Interviewer: How does a binder cover a hydrophobic patch ringed by both positive and negative charges? That is the problem at this site on a DUF4194 domain-containing protein.

The target is: MFEHTVRLLLEGIFVCEITHREAFAFLNNPANQQSVNDYLGKIGLKLSRTQHGGSFFAAHIETGGPEKKAAKEVFTKIKHELRPLVAFLELVMRASQKDDVICAGFVIETASVMLSIDSNPTLRNDLQSLANLVKGPAADSSDRARFNKVLNRFKDEGYLYLANSEREIYQVTGKIEFIMEAIAFLSEHEKIGLEDEEAEVASQGSLL

The starting minibinder is: MKKKRLIFKILRRFKRRLDEVDEEDEGEAIEEFGELLLQFYQFRAMGNDEEIEKLFERLRKKFEEEEEE

Computed backbone of the complex, before any changes:
Amino acid sequence: MFEHTVRLLLEGIFVCEITHREAFAFLNNPANQQSVNDYLGKIGLKLSRTQHGGSFFAAHIETGGPEKKAAKEVFTKIKHELRPLVAFLELVMRASQKDDVICAGFVIETASVMLSIDSNPTLRNDLQSLANLVKGPAADSSDRARFNKVLNRFKDEGYLYLANSEREIYQVTGKIEFIMEAIAFLSEHEKIGLEDEEAEVASQGSLL
Amino acid sequence: MKKKRLIFKILRRFKRRLDEVDEEDEGEAIEEFGELLLQFYQFRAMGNDEEIEKLFERLRKKFEEEEEE
């Protein structure tokens, strides 16, 4: 179990109870956490966990030149994933009847979401736009096929888990918790120097 | 504000920021966000969940102030 769990973490996988139940349970043991963290520490990493505890991941400790280059390469890939992901999260949250926040374990029922999309031209247009961001057949596909293409992509990227293939029920994984924390952090710090009031068209703070 | 609405605002703000990063600014944005992502990893390596809660609360207050205009 130790070797399997460490391999997942080194591959950049988010160890989530939904997707990796045994590895997640292994890491919930404090002695096992310490063992894994000691190993990761030898190669400049630290075992970390998302705020709501939905996933474990390996975090960088150092900020040297190689780590900076690696982070830029990671962000380049994330940038291409984030546009479809953000659009997907908005679509699902608007199509959902629940007030619940999307987090680990959030249930997405394909049939229920499609009923909402079919009854709302704005959601339908948003799905079509989202599907165009995802590689695969597009031009003459039905809306159900477009949604399935999107679901499959996010399942393959580790954001979704197919909990019931017969009923097409998915669950959001703990990787979402990491992404939301990262987006929140980037959003707060993207305007280094707090300049959001400097070039705003409509500001209520100091315009001068 | 409700947490679901805060999440929507964070996502929309970030998506708008990504959309503003056109081909002419892409290299500079990758540099900036790549360094910020590395800072985020270090922030998480310190393991302080309280600072994550404060981060979301600061964003909540910021968005609530913008709505009062």

Designer: Its three helices set nonpolar side chains against a mostly helical surface, with salt bridges around them. Every structure and binding effect here is a model's prediction, with no assay behind it.

Interviewer: What do the binder substitutions F14L and E66I do?

Designer: They are predicted to weaken binding greatly. In helix 1, F14 touches target L82, I183 and L186, while the smaller leucine keeps only I183. In helix 3, I66 gains target V201, apparently too little compensation. The starting design remains the current lead.

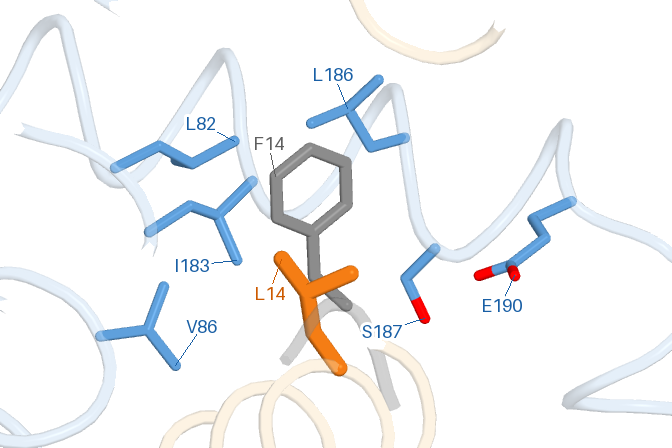
F14L near target L82, I183 and L186, with the old side chain gray, the new one orange and target residues blue. Dashes in these pictures mark polar contacts in a single prediction; the text counts only contacts that most of the models share.

Interviewer: And R12Y with L36E?

Designer: That design is predicted to be very harmful to binding, and it has no reliable placement. Tyrosine cannot keep R12's salt bridge to target E90, and glutamate brings charge where L36, in helix 2, meets target L186, H189 and I192. Either could be responsible.

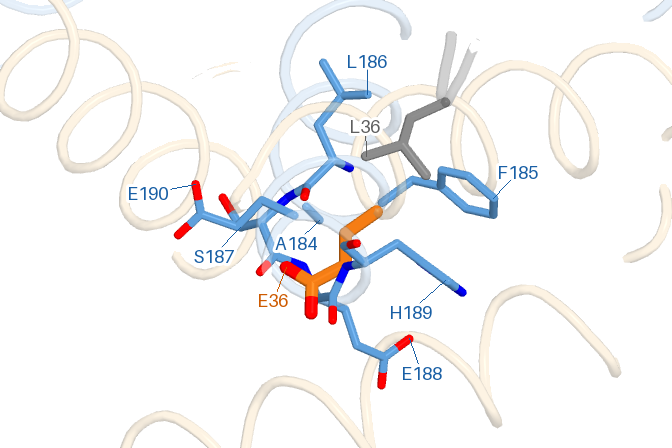
L36E, overlaid on the earlier design's pose, near target F185, L186 and H189.

Interviewer: What about I7A, K15M, L18E and Y41A?

Designer: Predicted binding weakens sharply, and the new contacts are uncertain. The alanines trim side chains that cover target M93, V101 and M180 from position 7, and A59, H60 and F178 from position 41. Lost packing is plausible, but no substitution is isolated.

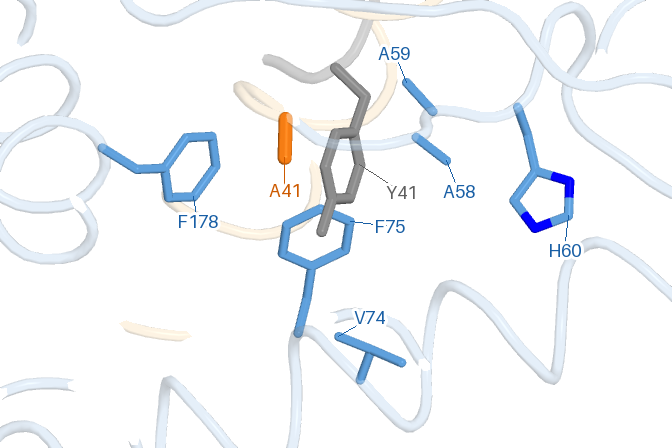
Y41A near target A59, H60 and F178.

Interviewer: How do K3I, A45G and F56L fare?

Designer: They are predicted to be very harmful. Position 3 still meets target V101, but glycine loses A45's backbone hydrogen bond to target K46. In helix 3, leucine gives up most of F56's packing against target E181 and A184.

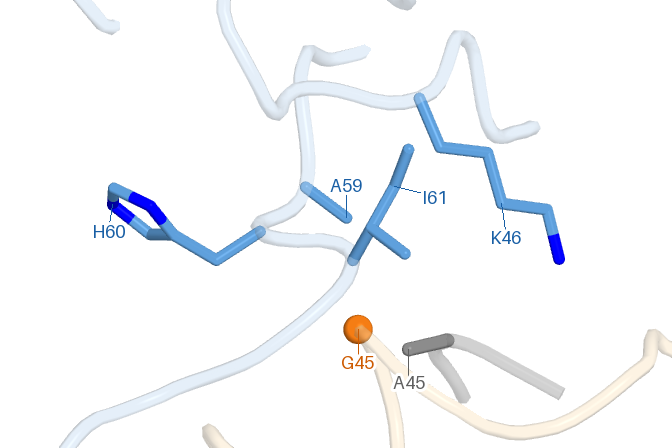
A45G near target K46, A59 and I61.

Interviewer: And L36R, F40M and Y41M, all in helix 2?

Designer: Together they are predicted to weaken binding substantially. R36 pairs with target E188, but M40 loses target E181, and M41 loses target A59 and H60. Flexible methionines probably cover this surface less well than rings do.

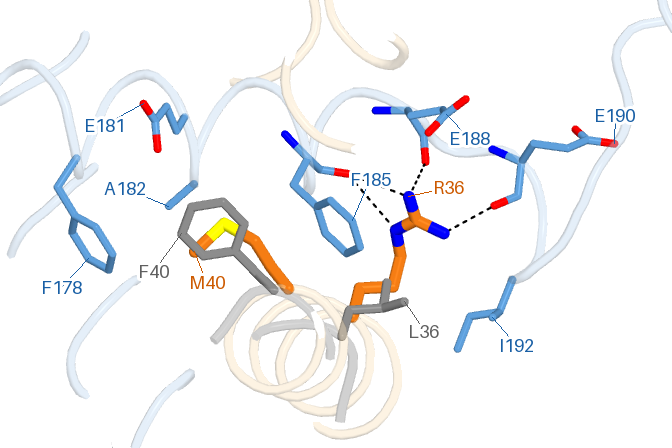
L36R and F40M near target F178, F185 and E188.

Interviewer: What happens with K3R, L55I and K62R?

Designer: They are predicted to strengthen binding, so this design becomes the current lead. R3 trades contact with target V101 for a hydrogen bond to target Q51. I55 retains target A184, F185 and E188, and R62 grazes target S187. Binder K4 also gains a salt bridge to target D100, so the credit may be shared.

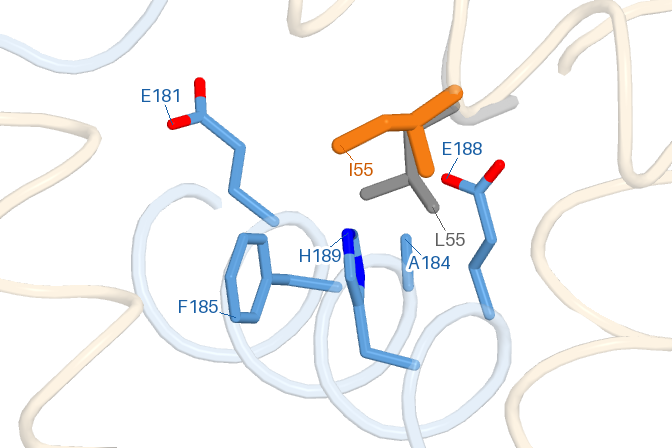
L55I near target A184, F185 and E188.

Interviewer: What about R12F, E31L and E32H?

Designer: The set is predicted to be harmful. Positions 12 and 31 lose their salt bridges to target E90 and K72, while H32 only brushes target E190 and L194. Nonpolar replacements seem poorly suited to those charged partners.

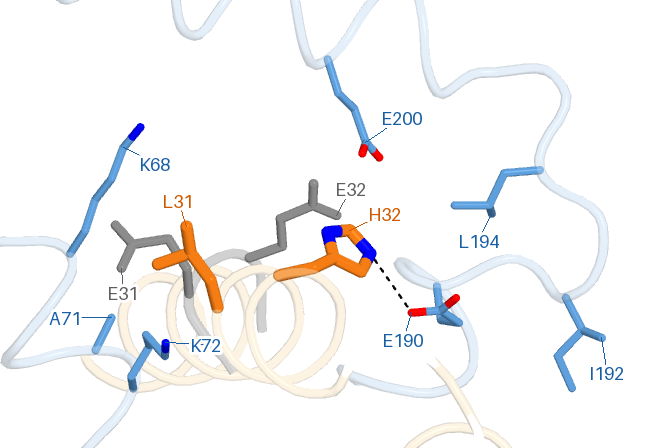
E31L and E32H near target K68, K72 and E190.

Interviewer: And R12H with G34W?

Designer: Binding is predicted to weaken markedly. Histidine loses the salt bridge to target E90. In helix 2, tryptophan presses against target A71 and K72, which glycine scarcely reaches, and its bulk may disturb a close approach between helices.

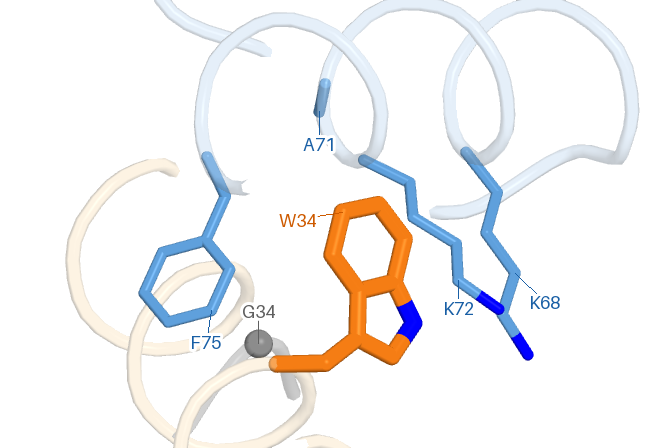
G34W near target A71, K72 and F75.

Interviewer: What do L18I and E31D do?

Designer: The pair is predicted to be helpful and enters the current lead. I18 still contacts target F75 and K79, and D31 keeps the salt bridge to target K72. Binder K4 gains one with target D99, but such similar contacts do not clearly explain the improvement.

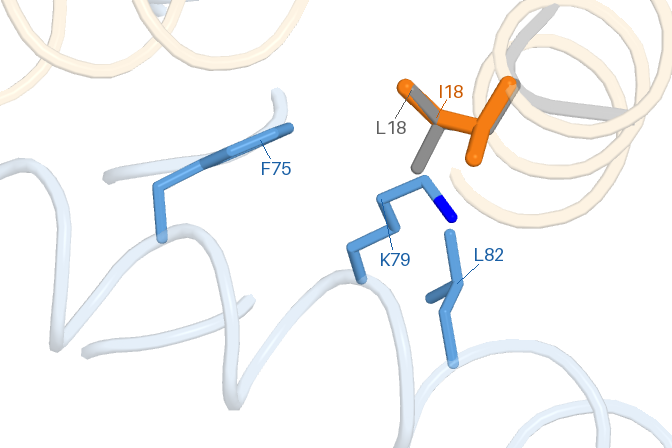
L18I near target F75, K79 and L82.

Interviewer: How about I7E with F14M?

Designer: They are predicted to be harmless, with no clear gain, so neither is kept. E7 holds target M180 but loses I102. M14 swaps target F75 for S187 while retaining L82, I183 and L186, suggesting that a long nonpolar chain can stand in for the ring.

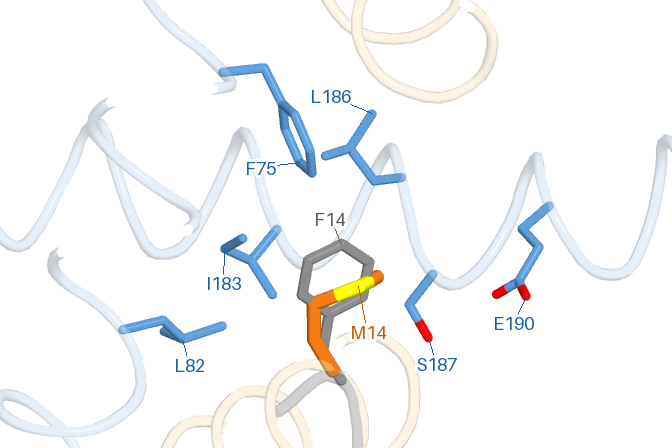
F14M near target L82, I183 and L186.

Interviewer: And I7E with R13K, E32L and E35D?

Designer: This combination is predicted to strengthen binding and becomes the current lead. E7 touches target I102 and M180, K13 has no lasting contact, L32 loses target I192, and D35 loses a salt bridge to target K68. Those changes explain little. The benefit may be indirect, as binder F8 and L11 gain target V86, and binder I10 gains target M180.

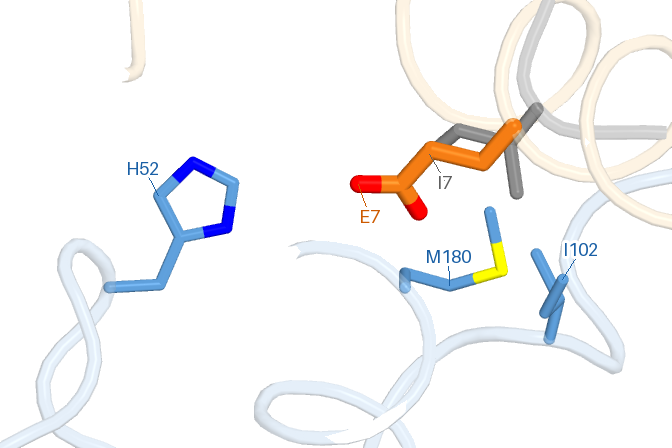
I7E near target H52, I102 and M180.

Interviewer: What follows from F33Y and I55K?

Designer: Predicted binding is much weaker. Y33 adds a hydrogen bond to target E190, and K55 makes polar contacts with target E188 and H189 while losing A184. The new bonds may not repay the cost of taking polar groups out of water.

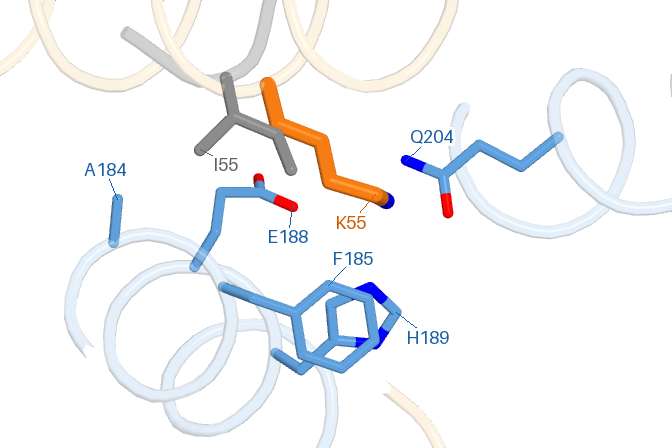
I55K near target A184, E188 and H189.

Interviewer: What about R12Q, K15E, I30K and F56E?

Designer: They are predicted to be very harmful. Q12 loses the salt bridge to target E90, and E56 abandons the packing against target E181 and A184. E15 keeps its neighbors, while K30 loosens contact with target K72, perhaps through charge repulsion.

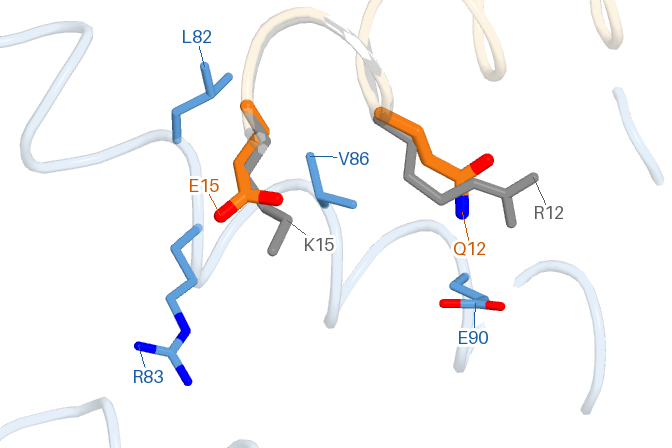
K15E and R12Q near target R83, V86 and E90.

Interviewer: And F14R with I52F?

Designer: The pair is predicted to weaken binding severely, leaving no trustworthy pose. Arginine would carry charge into the hydrophobic cluster of target F75, L82, I183 and L186. Phenylalanine might also crowd target Q51 and E181, where I52 rests.

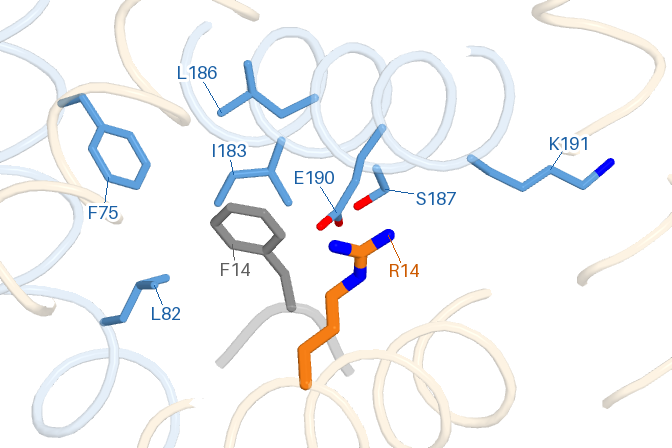
F14R, overlaid on the earlier design's pose, near target F75, L82, I183 and L186.

Interviewer: How do F8V, L11F and F56R fare?

Designer: They are predicted to weaken binding. V8 loses target V86, whereas F11 spreads onto target L82, L89, I179 and I183. R56 only skims target E181 and A184. The losses at positions 8 and 56 may outweigh any benefit at 11.

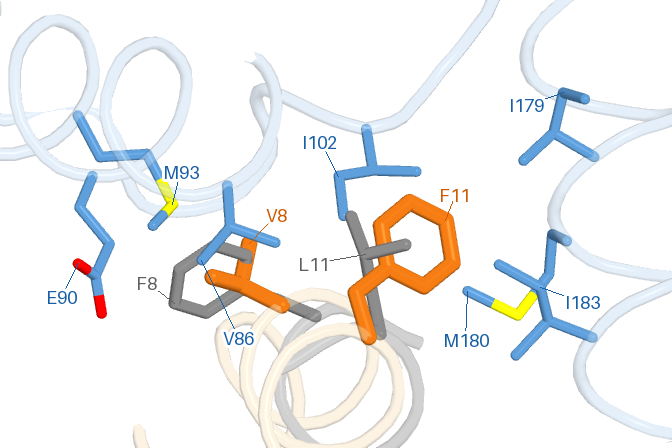
L11F and F8V near target V86, M93 and M180.

Interviewer: What do R17N and I30P do?

Designer: A large weakening is predicted. Asparagine loses R17's salt bridge to target E190. Proline makes only glancing contact with target K72, against which I30 rests, and lacking a backbone amide hydrogen, it may unsettle helix 2.

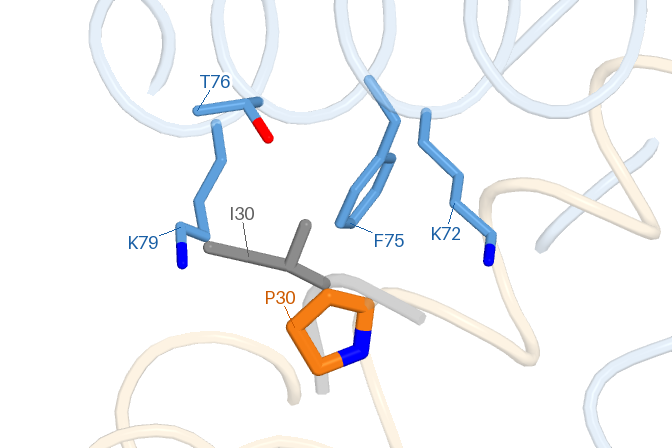
I30P near target K72 and F75.

Interviewer: And K15L with Q39E?

Designer: Predicted binding is essentially unchanged, and the current lead stays. L15 keeps target L82 and R83 but loses V86, and E39 still lies against target F185. Both positions appear to tolerate a change of charge, at least together.

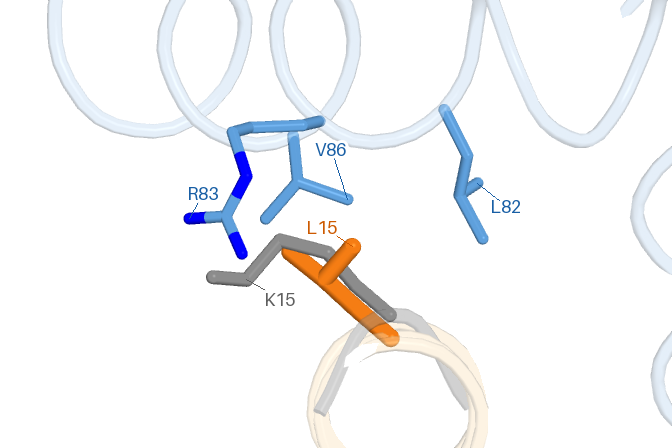
K15L near target L82, R83 and V86.

Interviewer: What about R3K, F33L and A45G?

Designer: These are predicted to be very harmful. The hydrogen bond from position 3 moves from target Q51 to H52. L33 keeps target F75 but exchanges L186 and E190 for L194, and G45 again loses the hydrogen bond to target K46. Their separate effects are unresolved.

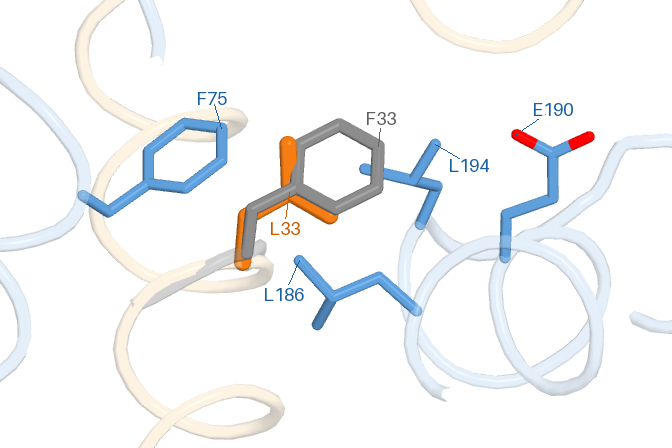
F33L near target F75, L186 and E190.

Interviewer: Which design comes out best overall?

Designer: The one carrying K3R, I7E, R13K, L18I, E31D, E32L, E35D, L55I and K62R. It is predicted to bind far better than the start, with a confidently modelled interface.

Its sequence is: MKRKRLEFKILRKFKRRIDEVDEEDEGEAIDLFGDLLLQFYQFRAMGNDEEIEKIFERLRKRFEEEEEE

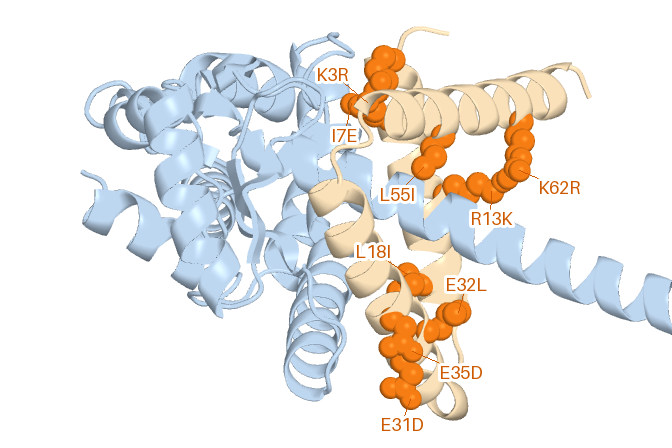
The final complex, with the target pale blue, the binder pale orange and side chains that differ from the start as orange spheres.

Interviewer: So what does this target want from a binder?

Designer: Since the substitutions come in groups, each preference is an inference. The predictions favor large nonpolar side chains at binder positions 14 and 33, against target F75 and L186. Phenylalanine suits both, and methionine appears tolerable at 14. They also favor rings at 40 and 41 beside target F178 and at 56 beside target A184, aliphatic chains at 36 and 55, and alanine at 45.

Around that core, they favor matched charges: binder R12 with target E90, binder R17 with target E190, and an acid at 31 facing target K72. They disfavor charge at 14, 36, 55 or 56, leucine in place of the rings at 14, 33 or 56, proline at 30, tryptophan at 34 and glycine at 45.